# A minibinder on the sheet face of a PLAT domain

A phenylalanine on a β-strand marked this site on a PLAT domain-containing protein from Marchantiales. Small and aliphatic side chains extended from it across the sheet, bordered by loops. Against this surface lay a helical minibinder of 63 residues.

Target sequence: MAMASYGAYILAILSLFSTVLARDYCVYTIFVKTGYMPQAGTDSHISAEFFDAAGNTYKISNITEWGGSLMASNHDCFERNNLDLFTGIGECLDSPICGLHLTSDGSGDHHGWYCDYLEVTSACSMEHVPCSTHRFTVQQWLANDVYPYQLVAHRDDCPHMKHSSSRKTWA

Starting binder: VSEALLRRRFSLEEIFALPEEDQDPVLRRMLEFQFEDQGVPEDPAVIARTAATQREYRRRLAQ

The predicted pose of the binder on its target:
Amino acid sequence: MAMASYGAYILAILSLFSTVLARDYCVYTIFVKTGYMPQAGTDSHISAEFFDAAGNTYKISNITEWGGSLMASNHDCFERNNLDLFTGIGECLDSPICGLHLTSDGSGDHHGWYCDYLEVTSACSMEHVPCSTHRFTVQQWLANDVYPYQLVAHRDDCPHMKHSSSRKTWA
Amino acid sequence: VSEALLRRRFSLEEIFALPEEDQDPVLRRMLEFQFEDQGVPEDPAVIARTAATQREYRRRLAQ
Repeated sequence: MAMASYGAYILAILSLFSTVLARDYCVYTIFVKTGYMPQAGTDSHISAEFFDAAGNTYKISNITEWGGSLMASNHDCFERNNLDLFTGIGECLDSPICGLHLTSDGSGDHHGWYCDYLEVTSACSMEHVPCSTHRFTVQQWLANDVYPYQLVAHRDDCPHMKHSSSRKTWA
Repeated sequence: VSEALLRRRFSLEEIFALPEEDQDPVLRRMLEFQFEDQGVPEDPAVIARTAATQREYRRRLAQ
């Protein structure tokens, strides 16, 4: 066994570790505005899944647990008329966020929630410039007992397949 | 900014109650703690952009 071969092997391994440690990451900052009407606030757990035009996703199963660490320990997220801020680190998507699946688990005594909007900003490491910001107008109850009687909101603002110049169907 | 302020953890509301000259150093330190907690590399430019968003939150709350 040549000692030069062993040294080259160690250097190659160290180079691979350095490459992995330099991978990109994103900081997501999420503003959530709860409605001002009576009983708009919730004790339920709120999840969000973001997607881009290519169908890549980033899911947050409990926004408060994921990104509430900078809020005071006694801060009640998703109370009536709140503007809440959540900040967390995760993998980047390949293109700007343009879609949202917003979900409530319907738990707790105050289980209905009116979401006015959700605004997500992603800030990438230096390799992923520029940052992007997208505001989803939600303006919907997530509740079992208030119209539209569902615990989810779906918002798809992504550009879809380009269309030919003609309308669908008629010959 | 004192070393004691840079060693403890603050909520955003506590940071915004500090003297103005202390708010930005403490806010950036808190973001460094968050990166450390999640085991990801720190990037000063990302921290600065994230801190700007935290200050925007303060501005919107004041409206």

All structures and binding effects were computed with a model, and none was measured. Each variant was built on the best design so far, called the reference, and compared with it.

## The sheet and its bordering loops

Replacing F35 in binder helix 3 with lysine and A45 in helix 4 with tyrosine (F35K, A45Y) was predicted to diminish binding sharply. F35 had rested on target Y25, V27 and I89, a nonpolar patch probably ill suited to a charge, while A45 had no stable partner. No reliable complex emerged to separate their effects.

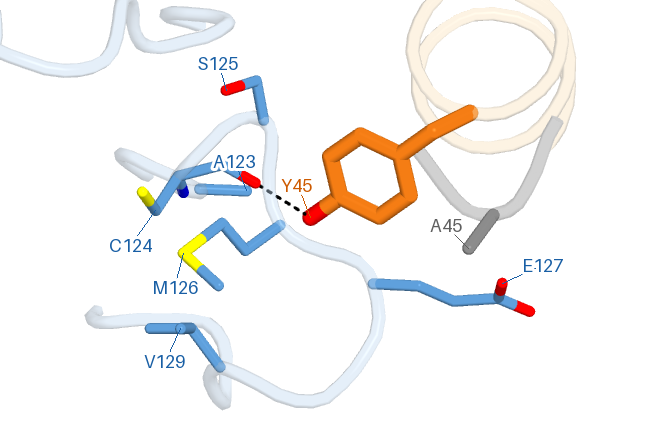
A45Y near target A123, C124 and S125, with the old side chain gray, the new one orange and target residues blue. Only one of the repeated predictions is pictured each time, with dashes for its possible hydrogen bonds; the description keeps to bonds found in a majority of the models.

L12M, in helix 2, underperformed in silico. Methionine still touched target L70, but the hydrogen bond between their backbones disappeared. The branched leucine may have held that pairing in register better than a flexible chain could.

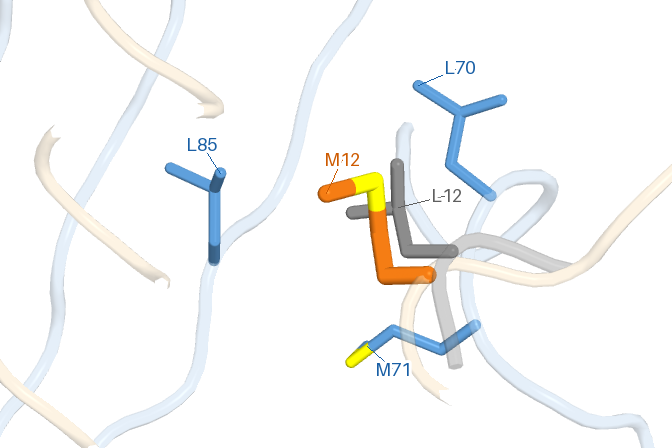
L12M beside target L70, M71 and L85.

Next door, E13D left predicted binding about unchanged and was not kept. Glutamate had only grazed target A72 and H75, and the shorter aspartate grazed A72 alone, so little seemed to be at stake.

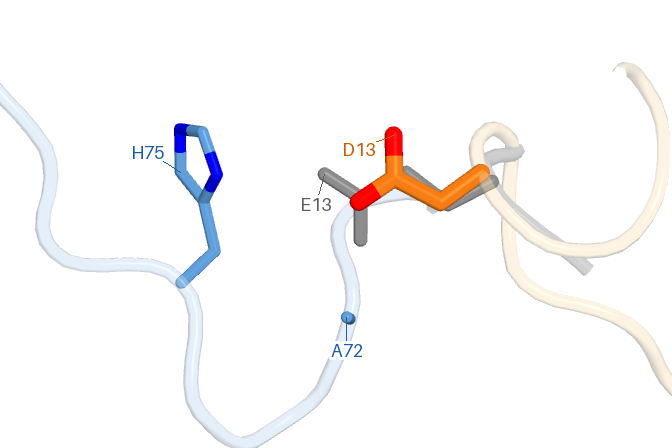
E13D beside target A72 and H75.

The pair S11M and V46L underperformed badly in silico, yielding no dependable pose. Binder loop residue S11 had lain against target A72, and V46 of helix 4 against V27 and S125. Either larger side chain might have crowded its site.

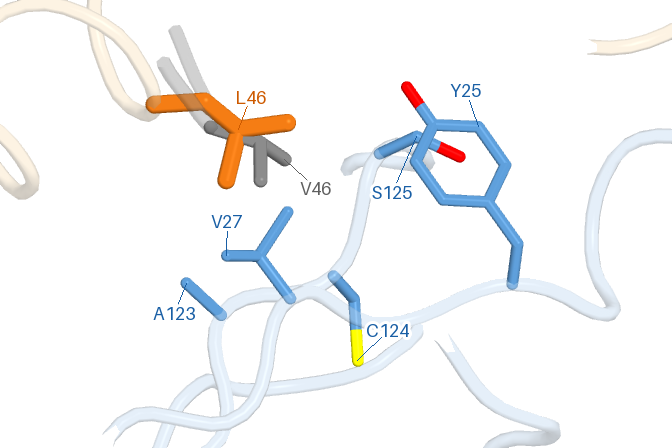
V46L near target V27, A123 and S125.

A steep loss of binding was predicted for V40T with Q54R. V40, in the loop after helix 3, had covered target I89, and Q54 of helix 4 had hydrogen-bonded to T87. Added polarity at the first or a long cation at the second could have been responsible, but the complex was too uncertain to tell.

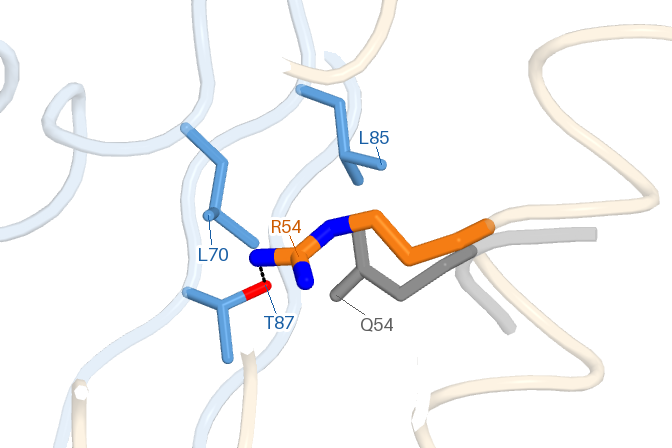
Q54R near target L70, L85 and T87.

L12A greatly underperformed the reference in silico. Alanine touched target L70 and M71, yet the backbone hydrogen bond vanished again, along with the contact of binder S11 with A72 and the bond from binder Q34 to the T87 backbone. Leucine's bulk apparently helped seat this whole edge.

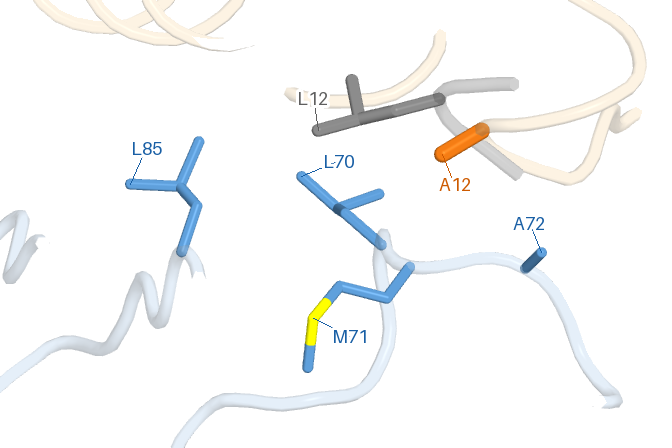
L12A beside target L70, M71 and A72.

Together, F35Y, V40I and R60L were predicted to diminish binding severely, and no convincing pose was found. The first two added a hydroxyl and extra bulk near target I89. The third removed a helix 4 arginine that had lain on F31 and L83 and formed a salt bridge with E119, a plausible but unisolated cost.

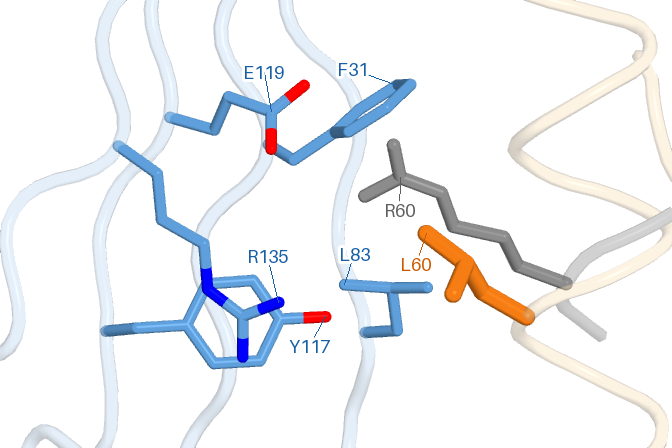
R60L near target F31, L83, E119 and R135.

L12M returned with L61I, and the variant underperformed in silico. Near the end of helix 4, isoleucine settled against target L83, which leucine had only brushed. However, position 12 again lost its backbone bond to L70, and binder S11 and T50 parted from A72 and V27, respectively.

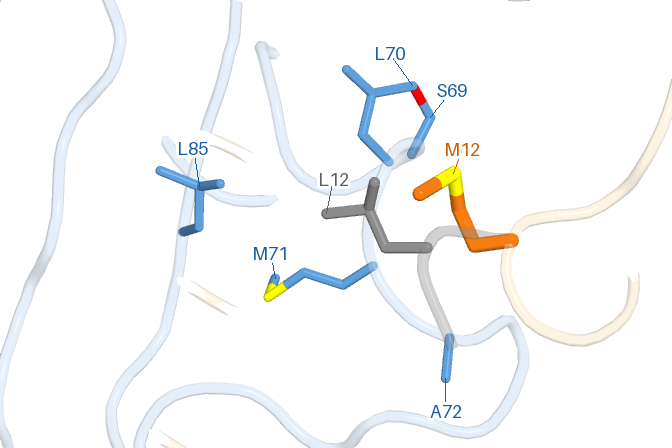
L12M near target S69, L70 and M71.

## Around target Y25, I89 and T87

For V40R, D43F and Q54R, the prediction was a large drop in binding. Arginines replaced the valine on target I89 and the glutamine at T87, while an aromatic ring replaced a loop aspartate that had skimmed Y25, S125 and M126. Without a credible pose, the cause remained open.

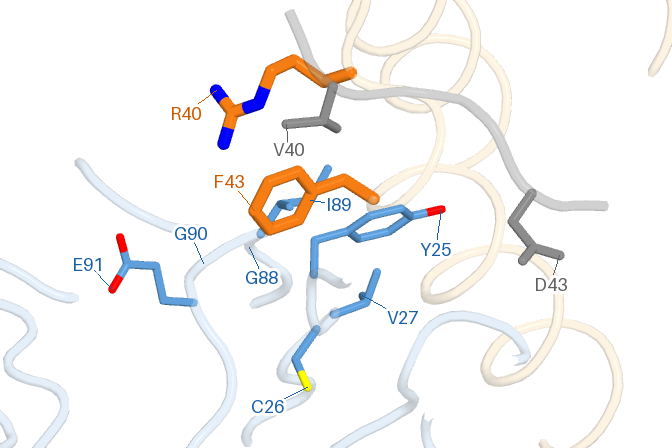
D43F and V40R near target Y25, V27 and I89, with the variant laid onto the earlier design's pose.

Q54D alone underperformed by a wide margin in silico. Aspartate lost the hydrogen bond to target T87 and lay against L85 instead. It was probably too short for the old bond, and its charge a poor match for a leucine.

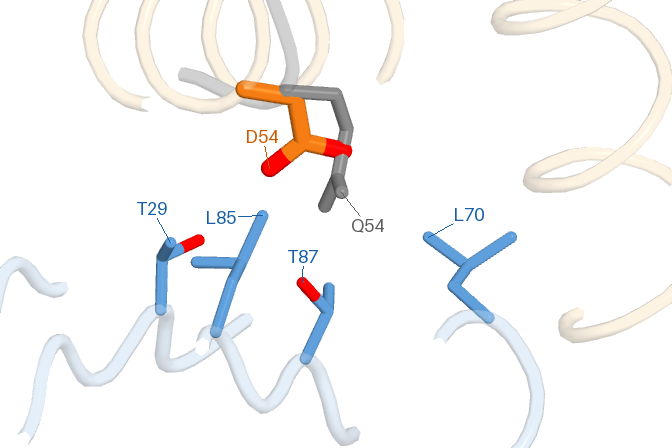
Q54D among target T29, L70, L85 and T87.

The combination Q38N, V40L and E42P was predicted to boost binding and became the reference. L40 reached target Y25 as well as I89, while N38 in helix 3 drew back from I89 and P42 in the loop made no lasting contact. Binder V46 traded S125 for A123, Q54 met L85, and the P41 backbone lost its bond to Y25. Broader nonpolar cover or a stiffer loop may have helped, though no replacement was tested alone.

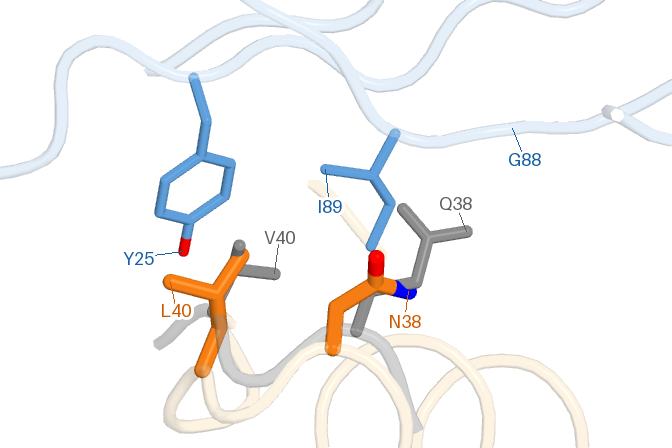
V40L and Q38N beside target Y25, G88 and I89.

## Helix 4 over target F31

E56F, R60Q and L61F together fell far behind the new reference in silico, with no trustworthy pose. Binder E56 and R60 had both leaned on target F31, and L61 had brushed L83. Glutamine could not preserve the salt bridge to E119, and the added rings may have been too bulky.

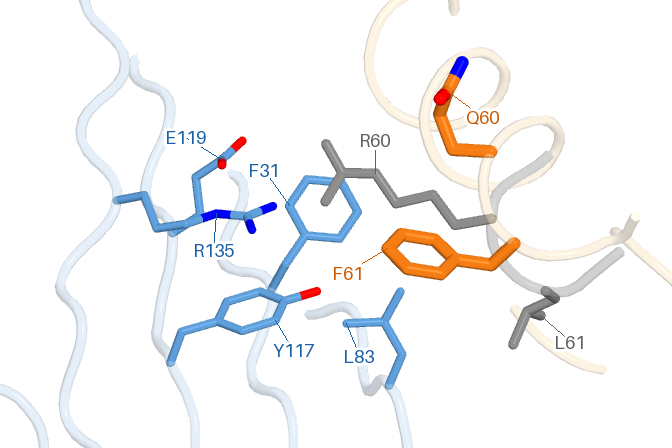
R60Q and L61F near target F31, L83 and E119.

Diminished binding was predicted for P41N, T53S and Y57F. The loop asparagine gave up proline's contact with target L21. In helix 4, serine kept T29 but lost F31, while phenylalanine retained most of tyrosine's packing but lost M71 and, lacking a hydroxyl, the hydrogen bond to the L83 backbone. Any of these losses could have contributed.

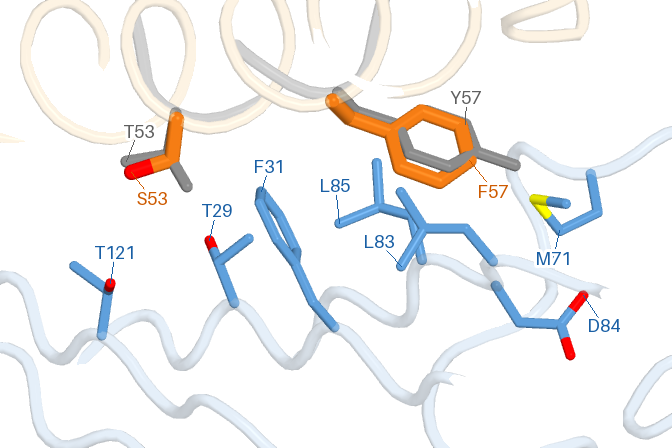
Y57F and T53S near target T29, F31, M71 and L83.

L40I with Y57T also underperformed in silico, and the binder shifted on the target. Isoleucine kept Y25 and I89, but threonine touched only F31, abandoning M71 and the strand from L83 to L85. Binder L12 also slipped off L70 and T53 off T29, suggesting that the tyrosine had helped fix the orientation.

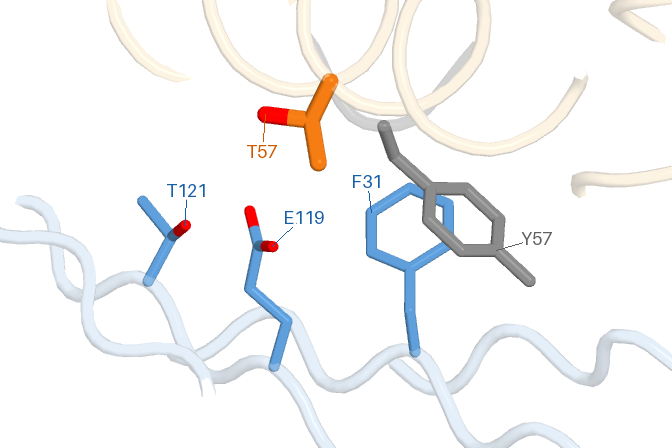
Y57T near target F31, E119 and T121, with the old binder laid onto the new pose.

## Between target L70 and I89

Q34F, in helix 3, outperformed the reference in silico and replaced it. Glutamine's hydrogen bond to the target T87 backbone gave way to a ring spanning L70, T87, G88 and I89. Binder S11 and E13 also gained contact with M71, and E13 bonded to the A72 backbone. Covering this largely nonpolar surface seemed worth more than the lost bond.

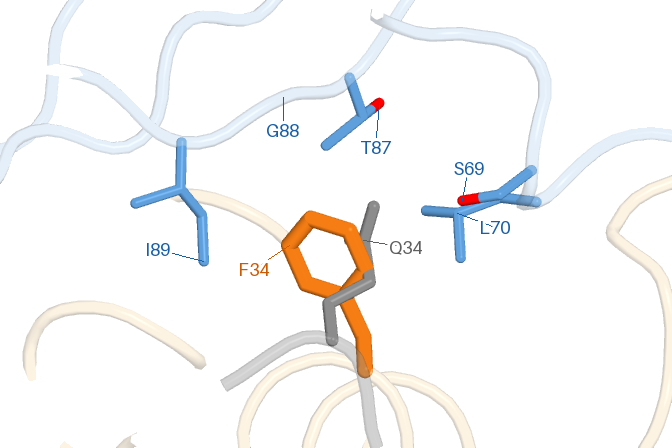
Q34F among target L70, T87, G88 and I89.

Combining E13Q, F35K and L40Y was predicted to diminish binding drastically, leaving the pose unresolved. E13, by now hydrogen-bonded to target A72 and H75, lost its charge, and a larger ring replaced L40 at Y25 and I89. Lysine again displaced a phenylalanine lying on Y25 and V27, a suspect change that was never isolated.

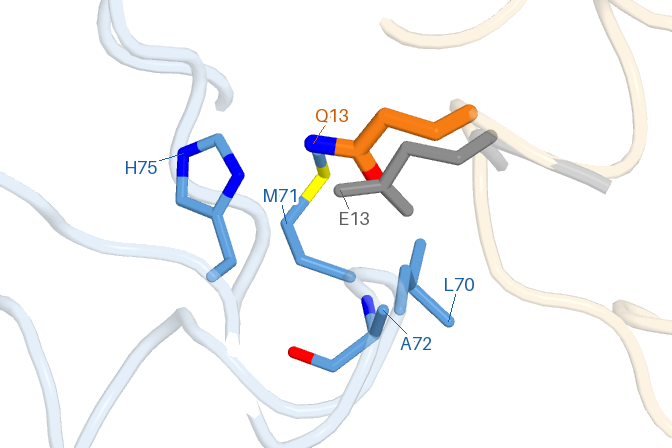
E13Q near target M71, A72 and H75, with the variant laid onto the earlier design's pose.

F35L with Q54F outperformed the reference in silico and was kept. Leucine held target Y25 but released V27, while F54 exchanged the hydrogen bond to T87 for packing across T29, L70, L85 and T87. The backbones of binder P41 and D43 also bonded to Y25. A neutral ring plausibly suited the patch where aspartate had fared poorly, although the credit could not be divided between the replacements.

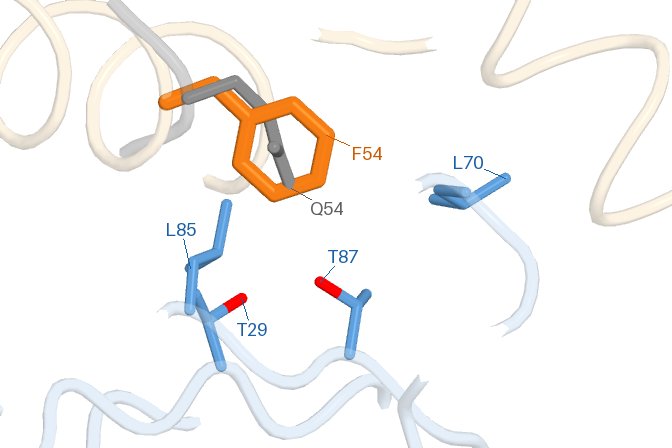
Q54F among target T29, L70, L85 and T87.

## The assembled interface

This last variant was the best overall. It carried Q34F, F35L, Q38N, V40L, E42P and Q54F, and far outperformed the starting binder in silico, with a confidently predicted interface.

Final binder: VSEALLRRRFSLEEIFALPEEDQDPVLRRMLEFFLEDNGLPPDPAVIARTAATFREYRRRLAQ

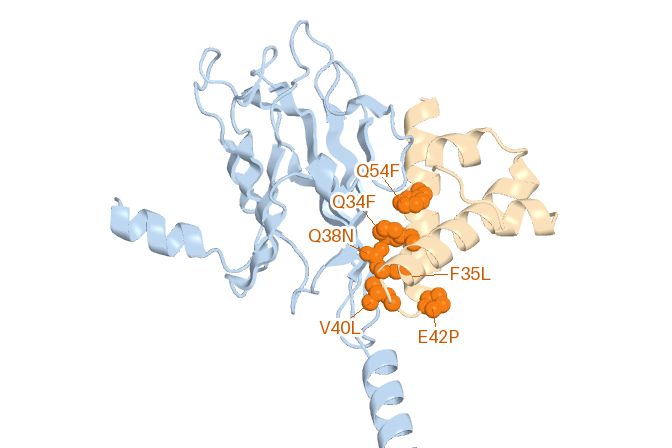
The final complex, with the target pale blue, the binder pale orange and side chains that differ from the start as orange spheres.

The predictions favored a nonpolar center, with phenylalanines at binder positions 34 and 54 over target L70, L85, T87 and I89, and leucines at 35 and 40 against Y25. Among the retained replacements, only Q34F had been tested alone.

Around that center, they favored keeping binder L12, paired backbone to backbone with target L70, and Y57, lying on F31 and bonded to the L83 backbone. Binder T53 on T29 and F31, V46 on V27, E13 at A72 and H75, and R60 opposite E119 completed the modelled interface, though their individual worth was less certain.

The clearest things to avoid were alanine or methionine at 12 and aspartate at 54. On evidence from combined replacements only, the predictions also disfavored positive charges at 35, 40 or 54, trimming Y57, and giving up the salt bridge at 60.